Minibinder variants against an SCP2 domain-containing protein

The binder covers a mostly helical surface of its target, an SCP2 domain-containing protein, where methionine, leucine and phenylalanine side chains lie among acidic residues. The binder has 80 residues and meets this surface with three helices. All structures and binding effects described here are inferred by computation, not observed in experiments.

Target sequence: MATIEEIKNALNNWAKMLENPEIAEEFEGYNKTMQFIFPDINLNLQLVFKDKTAKVVDGFNDKAEMSLKVNSDLFMGISTGDIDPMEAFMNGELKPKGDLADLEKLEIFMDID

Starting binder sequence: SLRELADELDRFLRENSFEDPLVPIIIWLTVYAVRKNGNGENPEESIKSLRMAKELFKKRGYEDRELDRILERMIEEYKN

Here is the predicted structure of the unmutated complex.
Amino acid sequence: MATIEEIKNALNNWAKMLENPEIAEEFEGYNKTMQFIFPDINLNLQLVFKDKTAKVVDGFNDKAEMSLKVNSDLFMGISTGDIDPMEAFMNGELKPKGDLADLEKLEIFMDID
Amino acid sequence: SLRELADELDRFLRENSFEDPLVPIIIWLTVYAVRKNGNGENPEESIKSLRMAKELFKKRGYEDRELDRILERMIEEYKN
């Protein structure tokens, strides 16, 4: 299990990446909410995008355009590149919902290394 | 090359429409995985993942000859 603090720090780092103008350009005109559901630690977080900016918001949003349901340690392993998200998906451990165009935005945060 | 095959698979994803919304997600994850391990550091793990993707398409009743060919070429690249 990852801690609530570790998960919030990871998402806040993603939001902070939009301070780089090259990354921010990928989110021009992007005004949507990505929801992250961590059942193992009973945590719901949102990454709320507004015109090349993003912020982390606590709680559940039933109107979020996409969601990712995953246990906390698996999320950390995927985000650091230690765990293959395809294997997690095939095992039913990673549950994405939403349009592919919105889900593909997640690669921007995982390709930074 | 694996890079060229990943680009072919990505093009397949962008040029087709899918009735089952999970199919394009599986394809997307496959492209991502191959791009991350395109140098073949874990070829046995990569081959396993590609075979799992093929089985999942079958279980969902999705079949496409071009997709199957791209996936088989990827498997062969990891073997060599």
């Amino acid at each position: 299990m990852a801690t609530i603090e570790e998960i919030k720090n990871a998402l806040n780092n993603w939001a902070k990446m939009l301070e780089n103008p090259e990354i921010a350009e990928e989110f021009e005109g992007y005004n949507k909410t990505m929801q992250f559901i961590f059942p193992d630690i009973n945590l719901n977080l949102q990454l709320v995008f507004k015109d090349k900016t993003a912020k982390v918001v606590d709680g559940f949003n039933d109107k979020a355009e996409m969601s990712l349901k995953v246990n906390s340690d698996l999320f950390m392993g995927i985000s650091t590149g230690d765990i293959d998200p395809m294997e997690a998906f095939m095992n039913g451990e990673l549950k994405p919902k939403g349009d592919l165009a919105d889900l593909e935005k997640l690669e921007i945060f995982m390709d930074i290394d | 090359s694996l890079r060229e095959l990943a680009d072919e698979l990505d093009r397949f994803l962008r040029e087709n429409s899918f009735e089952d919304p999970l199919v394009p997600i599986i394809i997307w994850l496959t492209v991502y995985a191959v791009r991350k391990n395109g140098n073949g550091e874990n070829p046995e793990e990569s081959i396993k993942s590609l075979r799992m993707a093929k089985e999942l398409f079958k279980k969902r009743g999705y079949e496409d000859r071009e997709l199957d060919r791209i996936l088989e070429r990827m498997i062969e690249e990891y073997k060599n």

Each round compares a variant with the parent sequence, meaning the best design up to that point. Residues numbered above 80 belong to the target, and all others mentioned belong to the binder.

In round 1, what L13R and P24Q produce is weaker predicted binding. On helix 1, R13 keeps the leucine's contact with target L100 and adds a salt bridge to E104, while Q24 on helix 2 rests on L100, which proline only grazed. Elsewhere, I25 loses target L103 and L56 loses target F89. The lost nonpolar packing may outweigh the gains, but neither substitution can be singled out.

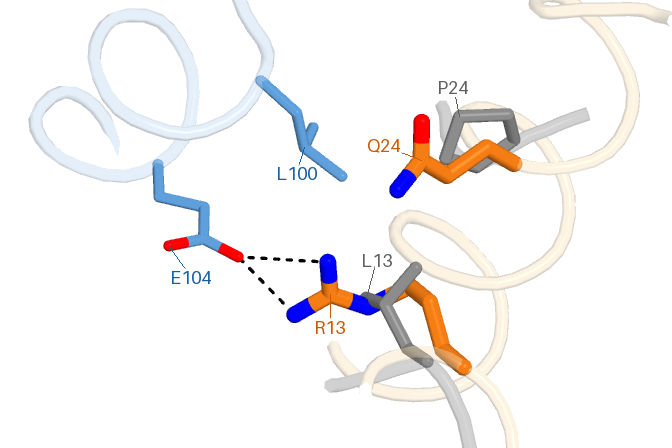
L13R and P24Q beside target L100 and E104, with old side chains in gray, new ones in orange and target residues in blue. Only one of the repeated predictions is pictured each time, with dashes for its possible hydrogen bonds; the description keeps to bonds found in a majority of the models.

Round 2 sets T30M with S49I against the parent sequence: about equivalent in predicted binding. Position 30 on helix 2 lies against target M86 with either side chain. On helix 3, position 49 trades a hydrogen bond to target D84 for packing on M86, and I25 slips off F89. Gains and losses may cancel, and the parent sequence is retained.

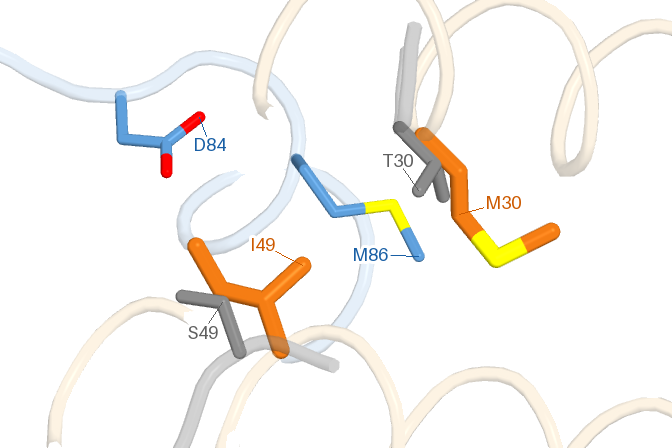
T30M and S49I with target D84 and M86.

If Y32H goes ahead in round 3, the parent sequence is expected to be the better binder. On helix 2, Y32 lies against target P85 and E107. The smaller histidine keeps P85 but touches I112 in place of E107, and I25 loses F89. Binder D10 is no longer near the like charge of E104, but that relief apparently does not compensate.

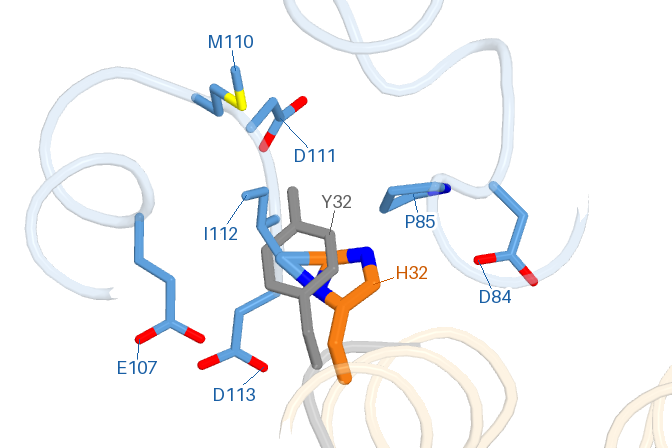
Y32H among target residues including P85, E107 and I112.

In round 4, K36M produces far weaker predicted binding. K36 on helix 2 has no steady target contact in this parent, and the variant cannot be placed reliably, so contacts do not explain the result. Removing a positive charge near an acidic surface is one possible cause.

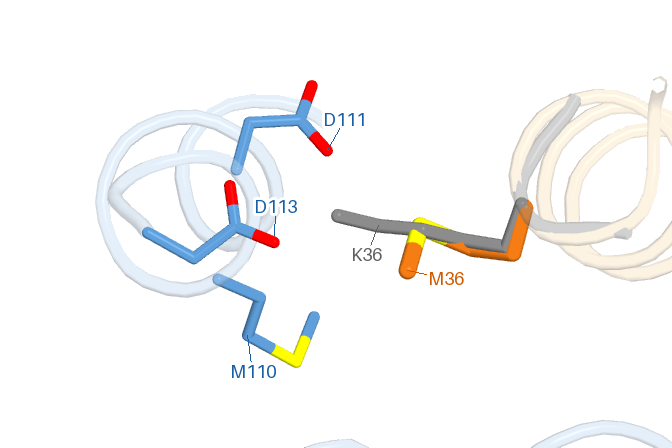
K36M laid onto the earlier design's pose, near target M110, D111 and D113.

Round 5 is L13F versus the parent sequence: far weaker, by prediction. L13 sits against target L100, whereas the phenylalanine variant has no dependable binding arrangement. A rigid aromatic ring may fit poorly here even though it is hydrophobic.

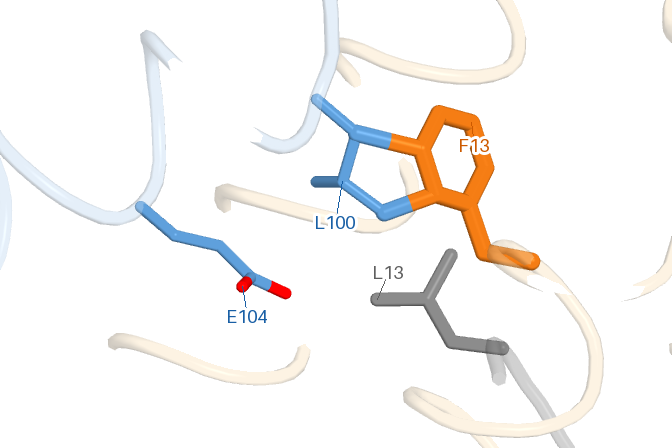
L13F with target L100 and E104.

If L56F is made in round 6, the parent sequence is predicted to be outperformed. L56 on helix 3 touches target F89 and M90. F56 touches only M90 in this model, and S49 gains a hydrogen bond to target E87. Aromatic rings pair well with methionine, which may contribute along with the new bond. L56F is carried forward.

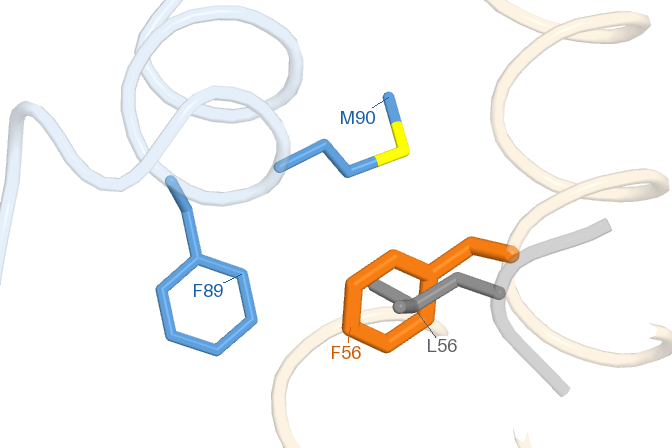
L56F with target F89 and M90.

What A33H produces in round 7 is much tighter predicted binding. Alanine on helix 2 scarcely reaches target D84 and M86, while histidine hydrogen-bonds to the first and packs against the second. A ring with a polar edge seems to serve both neighbors, outweighing the loss of contact between Y32 and target M110. A33H joins L56F in the parent sequence.

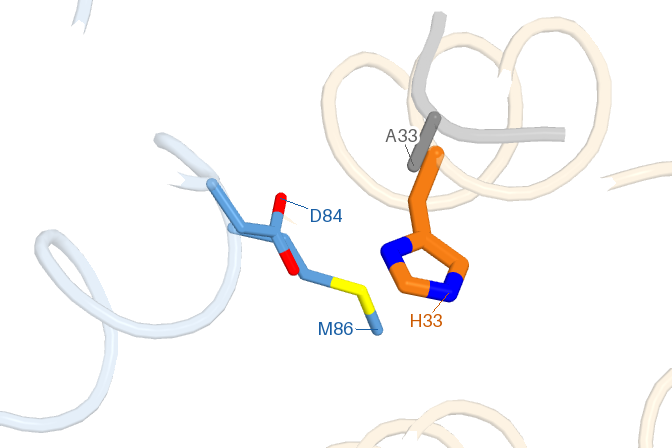
A33H with target D84 and M86.

Round 8 compares T30V plus F56L with the parent sequence: weaker in modelled binding. V30 still meets target M86. F56 covers both F89 and M90 in this parent, but leucine holds only F89. I25 also loses target F89 and P96, I26 loses M90, and binder E45 comes close to the like charge of E87. Thinner packing and repulsion could both matter, and either substitution could contribute.

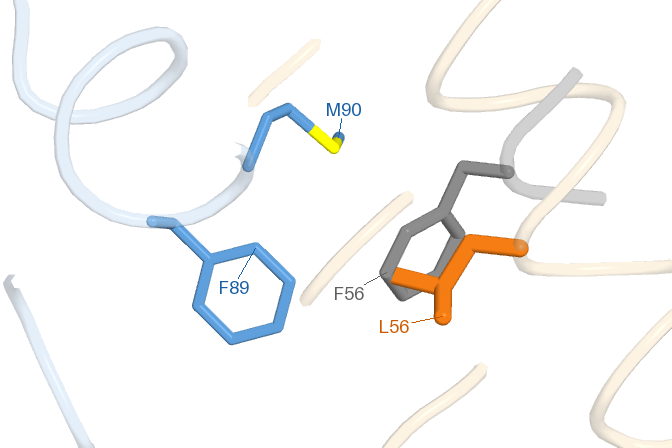
F56L with target F89 and M90.

If L29E and K36E go ahead in round 9, the parent sequence is expected to be by far the better binder. L29 on helix 2 nestles among target P85, M86 and F89, and K36 now forms a salt bridge with D111. The variant has no reliably modelled position on the target. Burying a charge in a nonpolar patch and facing one acid with another are both plausible causes.

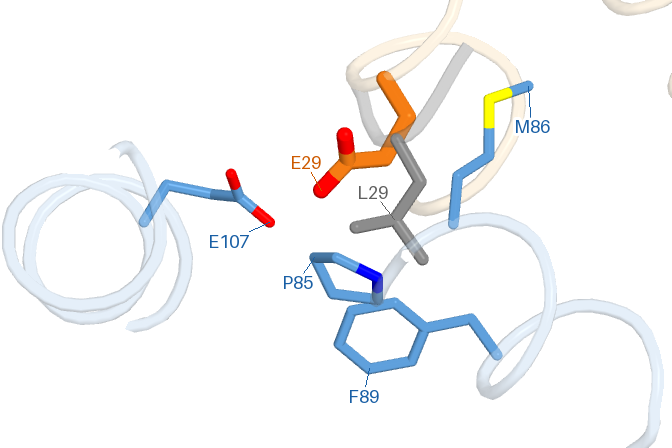
L29E with target P85, M86, F89 and E107.

In round 10, T30V alone produces weaker predicted binding. Both side chains rest on target M86, so the contacts leave the difference unexplained. Valine has nearly the shape of threonine, which suggests that the hydroxyl is useful in this parent.

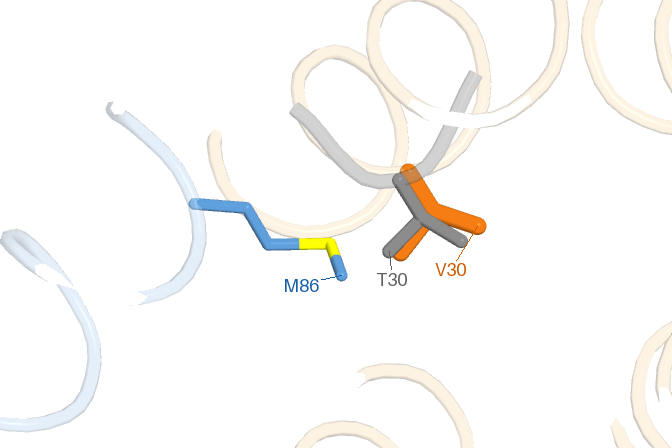
T30V with target M86.

Round 11 is T30W versus the parent sequence: far weaker, as computed. Tryptophan still meets target M86, and binder N37 gains a hydrogen bond to D84, but I25 comes off F89 and F56 off M90. The large, rigid ring may disturb the surrounding packing more than the flexible methionine of round 2 does.

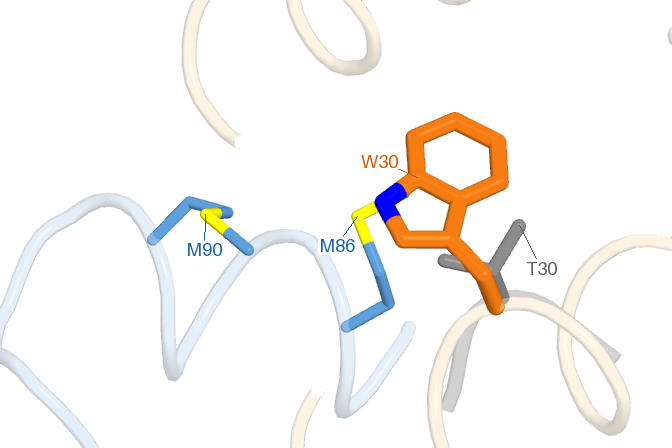
T30W with target M86 and M90.

With H33R in round 12, the parent sequence is predicted to remain the better binder. Arginine packs against target D84 and M86 and replaces histidine's hydrogen bond with salt bridges to D84 and E87. These contacts look favorable and do not account for the result. The cost of ordering and desolvating a long charged side chain may exceed their benefit.

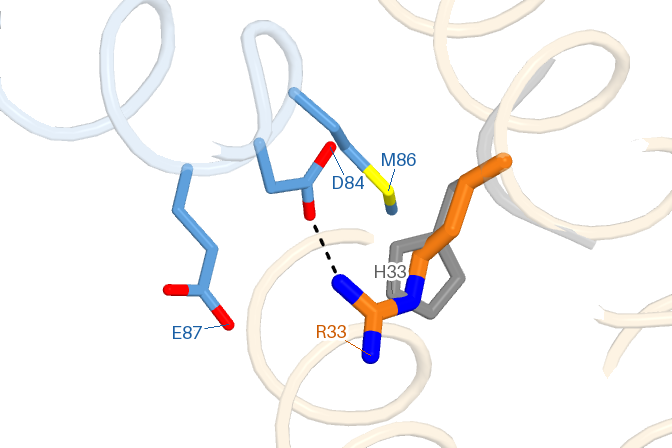
H33R with target D84, M86 and E87.

What W28Y produces in round 13 is weaker predicted binding. W28 on helix 2 spans target L100, L103, E104 and E107 and hydrogen-bonds to E107. Tyrosine keeps that bond but gives up the packing on L103 and E107, suggesting that the breadth of the indole ring matters.

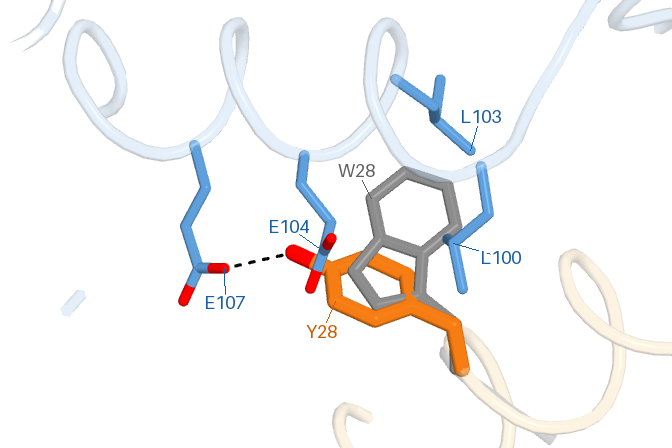
W28Y with target L100, L103, E104 and E107.

Round 14 sets I26G with K48R against the parent sequence: stronger in predicted binding. On helix 2, glycine only brushes target F89 and M90, where isoleucine packed. On helix 3, R48 keeps the lysine's salt bridge to target E87. New packing appears between Y32 and M110, S49 and E87, and A53 and M90. Removing bulk may let the helices settle closer, although the effects of the two substitutions cannot be separated. Both are carried forward.

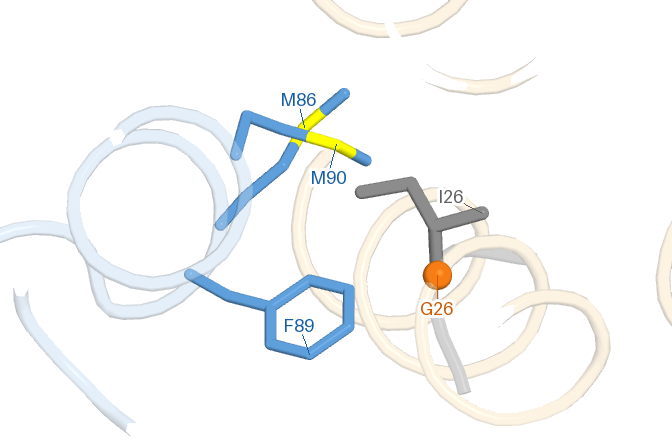
I26G with target M86, F89 and M90.

If W28F and Y32R go ahead in round 15, the parent sequence is expected to be roughly matched as a binder. F28 loses target L103 and the hydrogen bond to E107. R32 keeps P85 and E107, loses M110 and adds a salt bridge to E107, while I25 gains L100. The new interactions may offset the smaller ring, and the parent sequence stays.

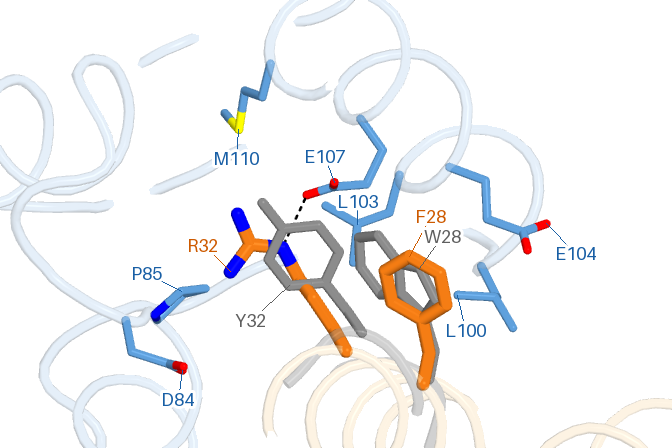
W28F and Y32R among target residues including P85, L103, E107 and M110.

In round 16, I25A and T30I together produce weaker predicted binding. I25 on helix 2 reaches target F89, P96 and L103, but alanine reaches only F89. I30 adds M90 to the contact with M86, and S49 stops packing against E87. The shortened side chain at 25 is a plausible cause, though losing threonine at 30 may also count.

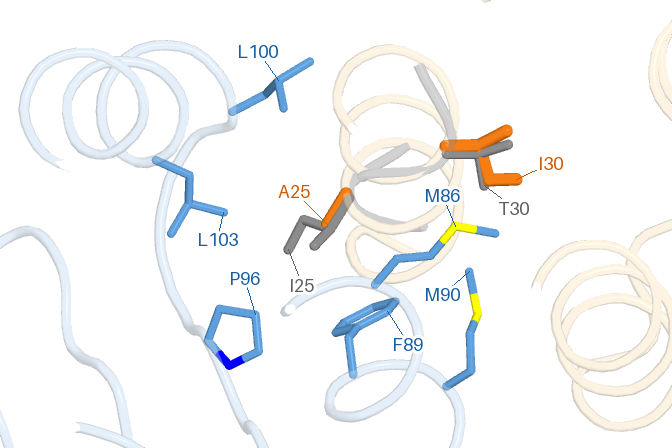
I25A and T30I among target residues including M86, F89, M90, P96 and L103.

Round 17 is H33G versus the parent sequence: weaker, by prediction. Histidine hydrogen-bonds to target D84 and lies against D84 and M86, whereas glycine makes no lasting contact. Those losses probably explain the drop, and glycine may also loosen the helix.

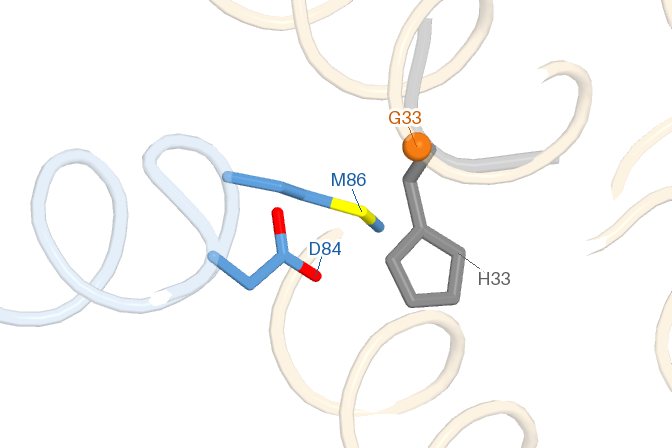
H33G with target D84 and M86.

The best design overall is that of round 14, carrying I26G, A33H, K48R and L56F. It is predicted to bind far better than the starting design, and its interface is modelled with confidence.

Final binder sequence: SLRELADELDRFLRENSFEDPLVPIGIWLTVYHVRKNGNGENPEESIRSLRMAKEFFKKRGYEDRELDRILERMIEEYKN

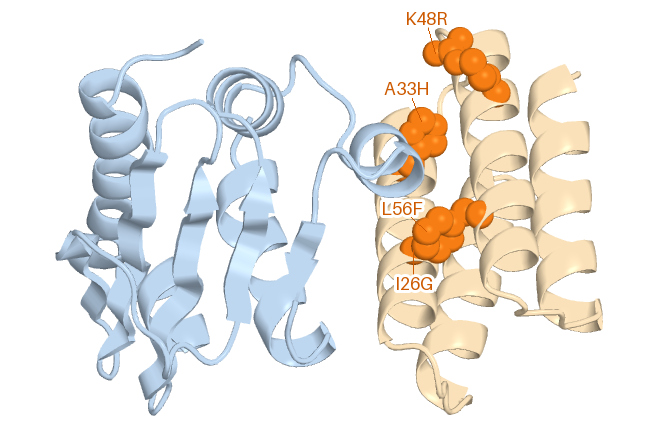
The final complex, with the target in pale blue, the binder in pale orange and the side chains that differ from the start as orange spheres.

Against this target, the predictions favor an interface built around helix 2. Aliphatic I25 and L29, helped by L22, cover the patch around target F89. The broad rings of W28 and Y32 meet target L100 to M110, although phenylalanine and arginine together do about as well. Beside target M86, threonine is preferred at 30, and histidine, which also bonds to D84, is preferred at 33 over alanine, glycine or arginine. On the flanks, the favored design puts L13 on target L100 and M52, A53 and aromatic F56 on M90. Positive R14, K36 and R48 suit the acidic rim, and glycine at 26 is favored in combination with R48.

The predictions argue against phenylalanine at 13, histidine at 32, tyrosine at 28, valine or tryptophan at 30, methionine at 36, and acids at 29 and 36 together. They also suggest that an added salt bridge is not enough to justify a substitution, particularly if nonpolar packing is lost with it.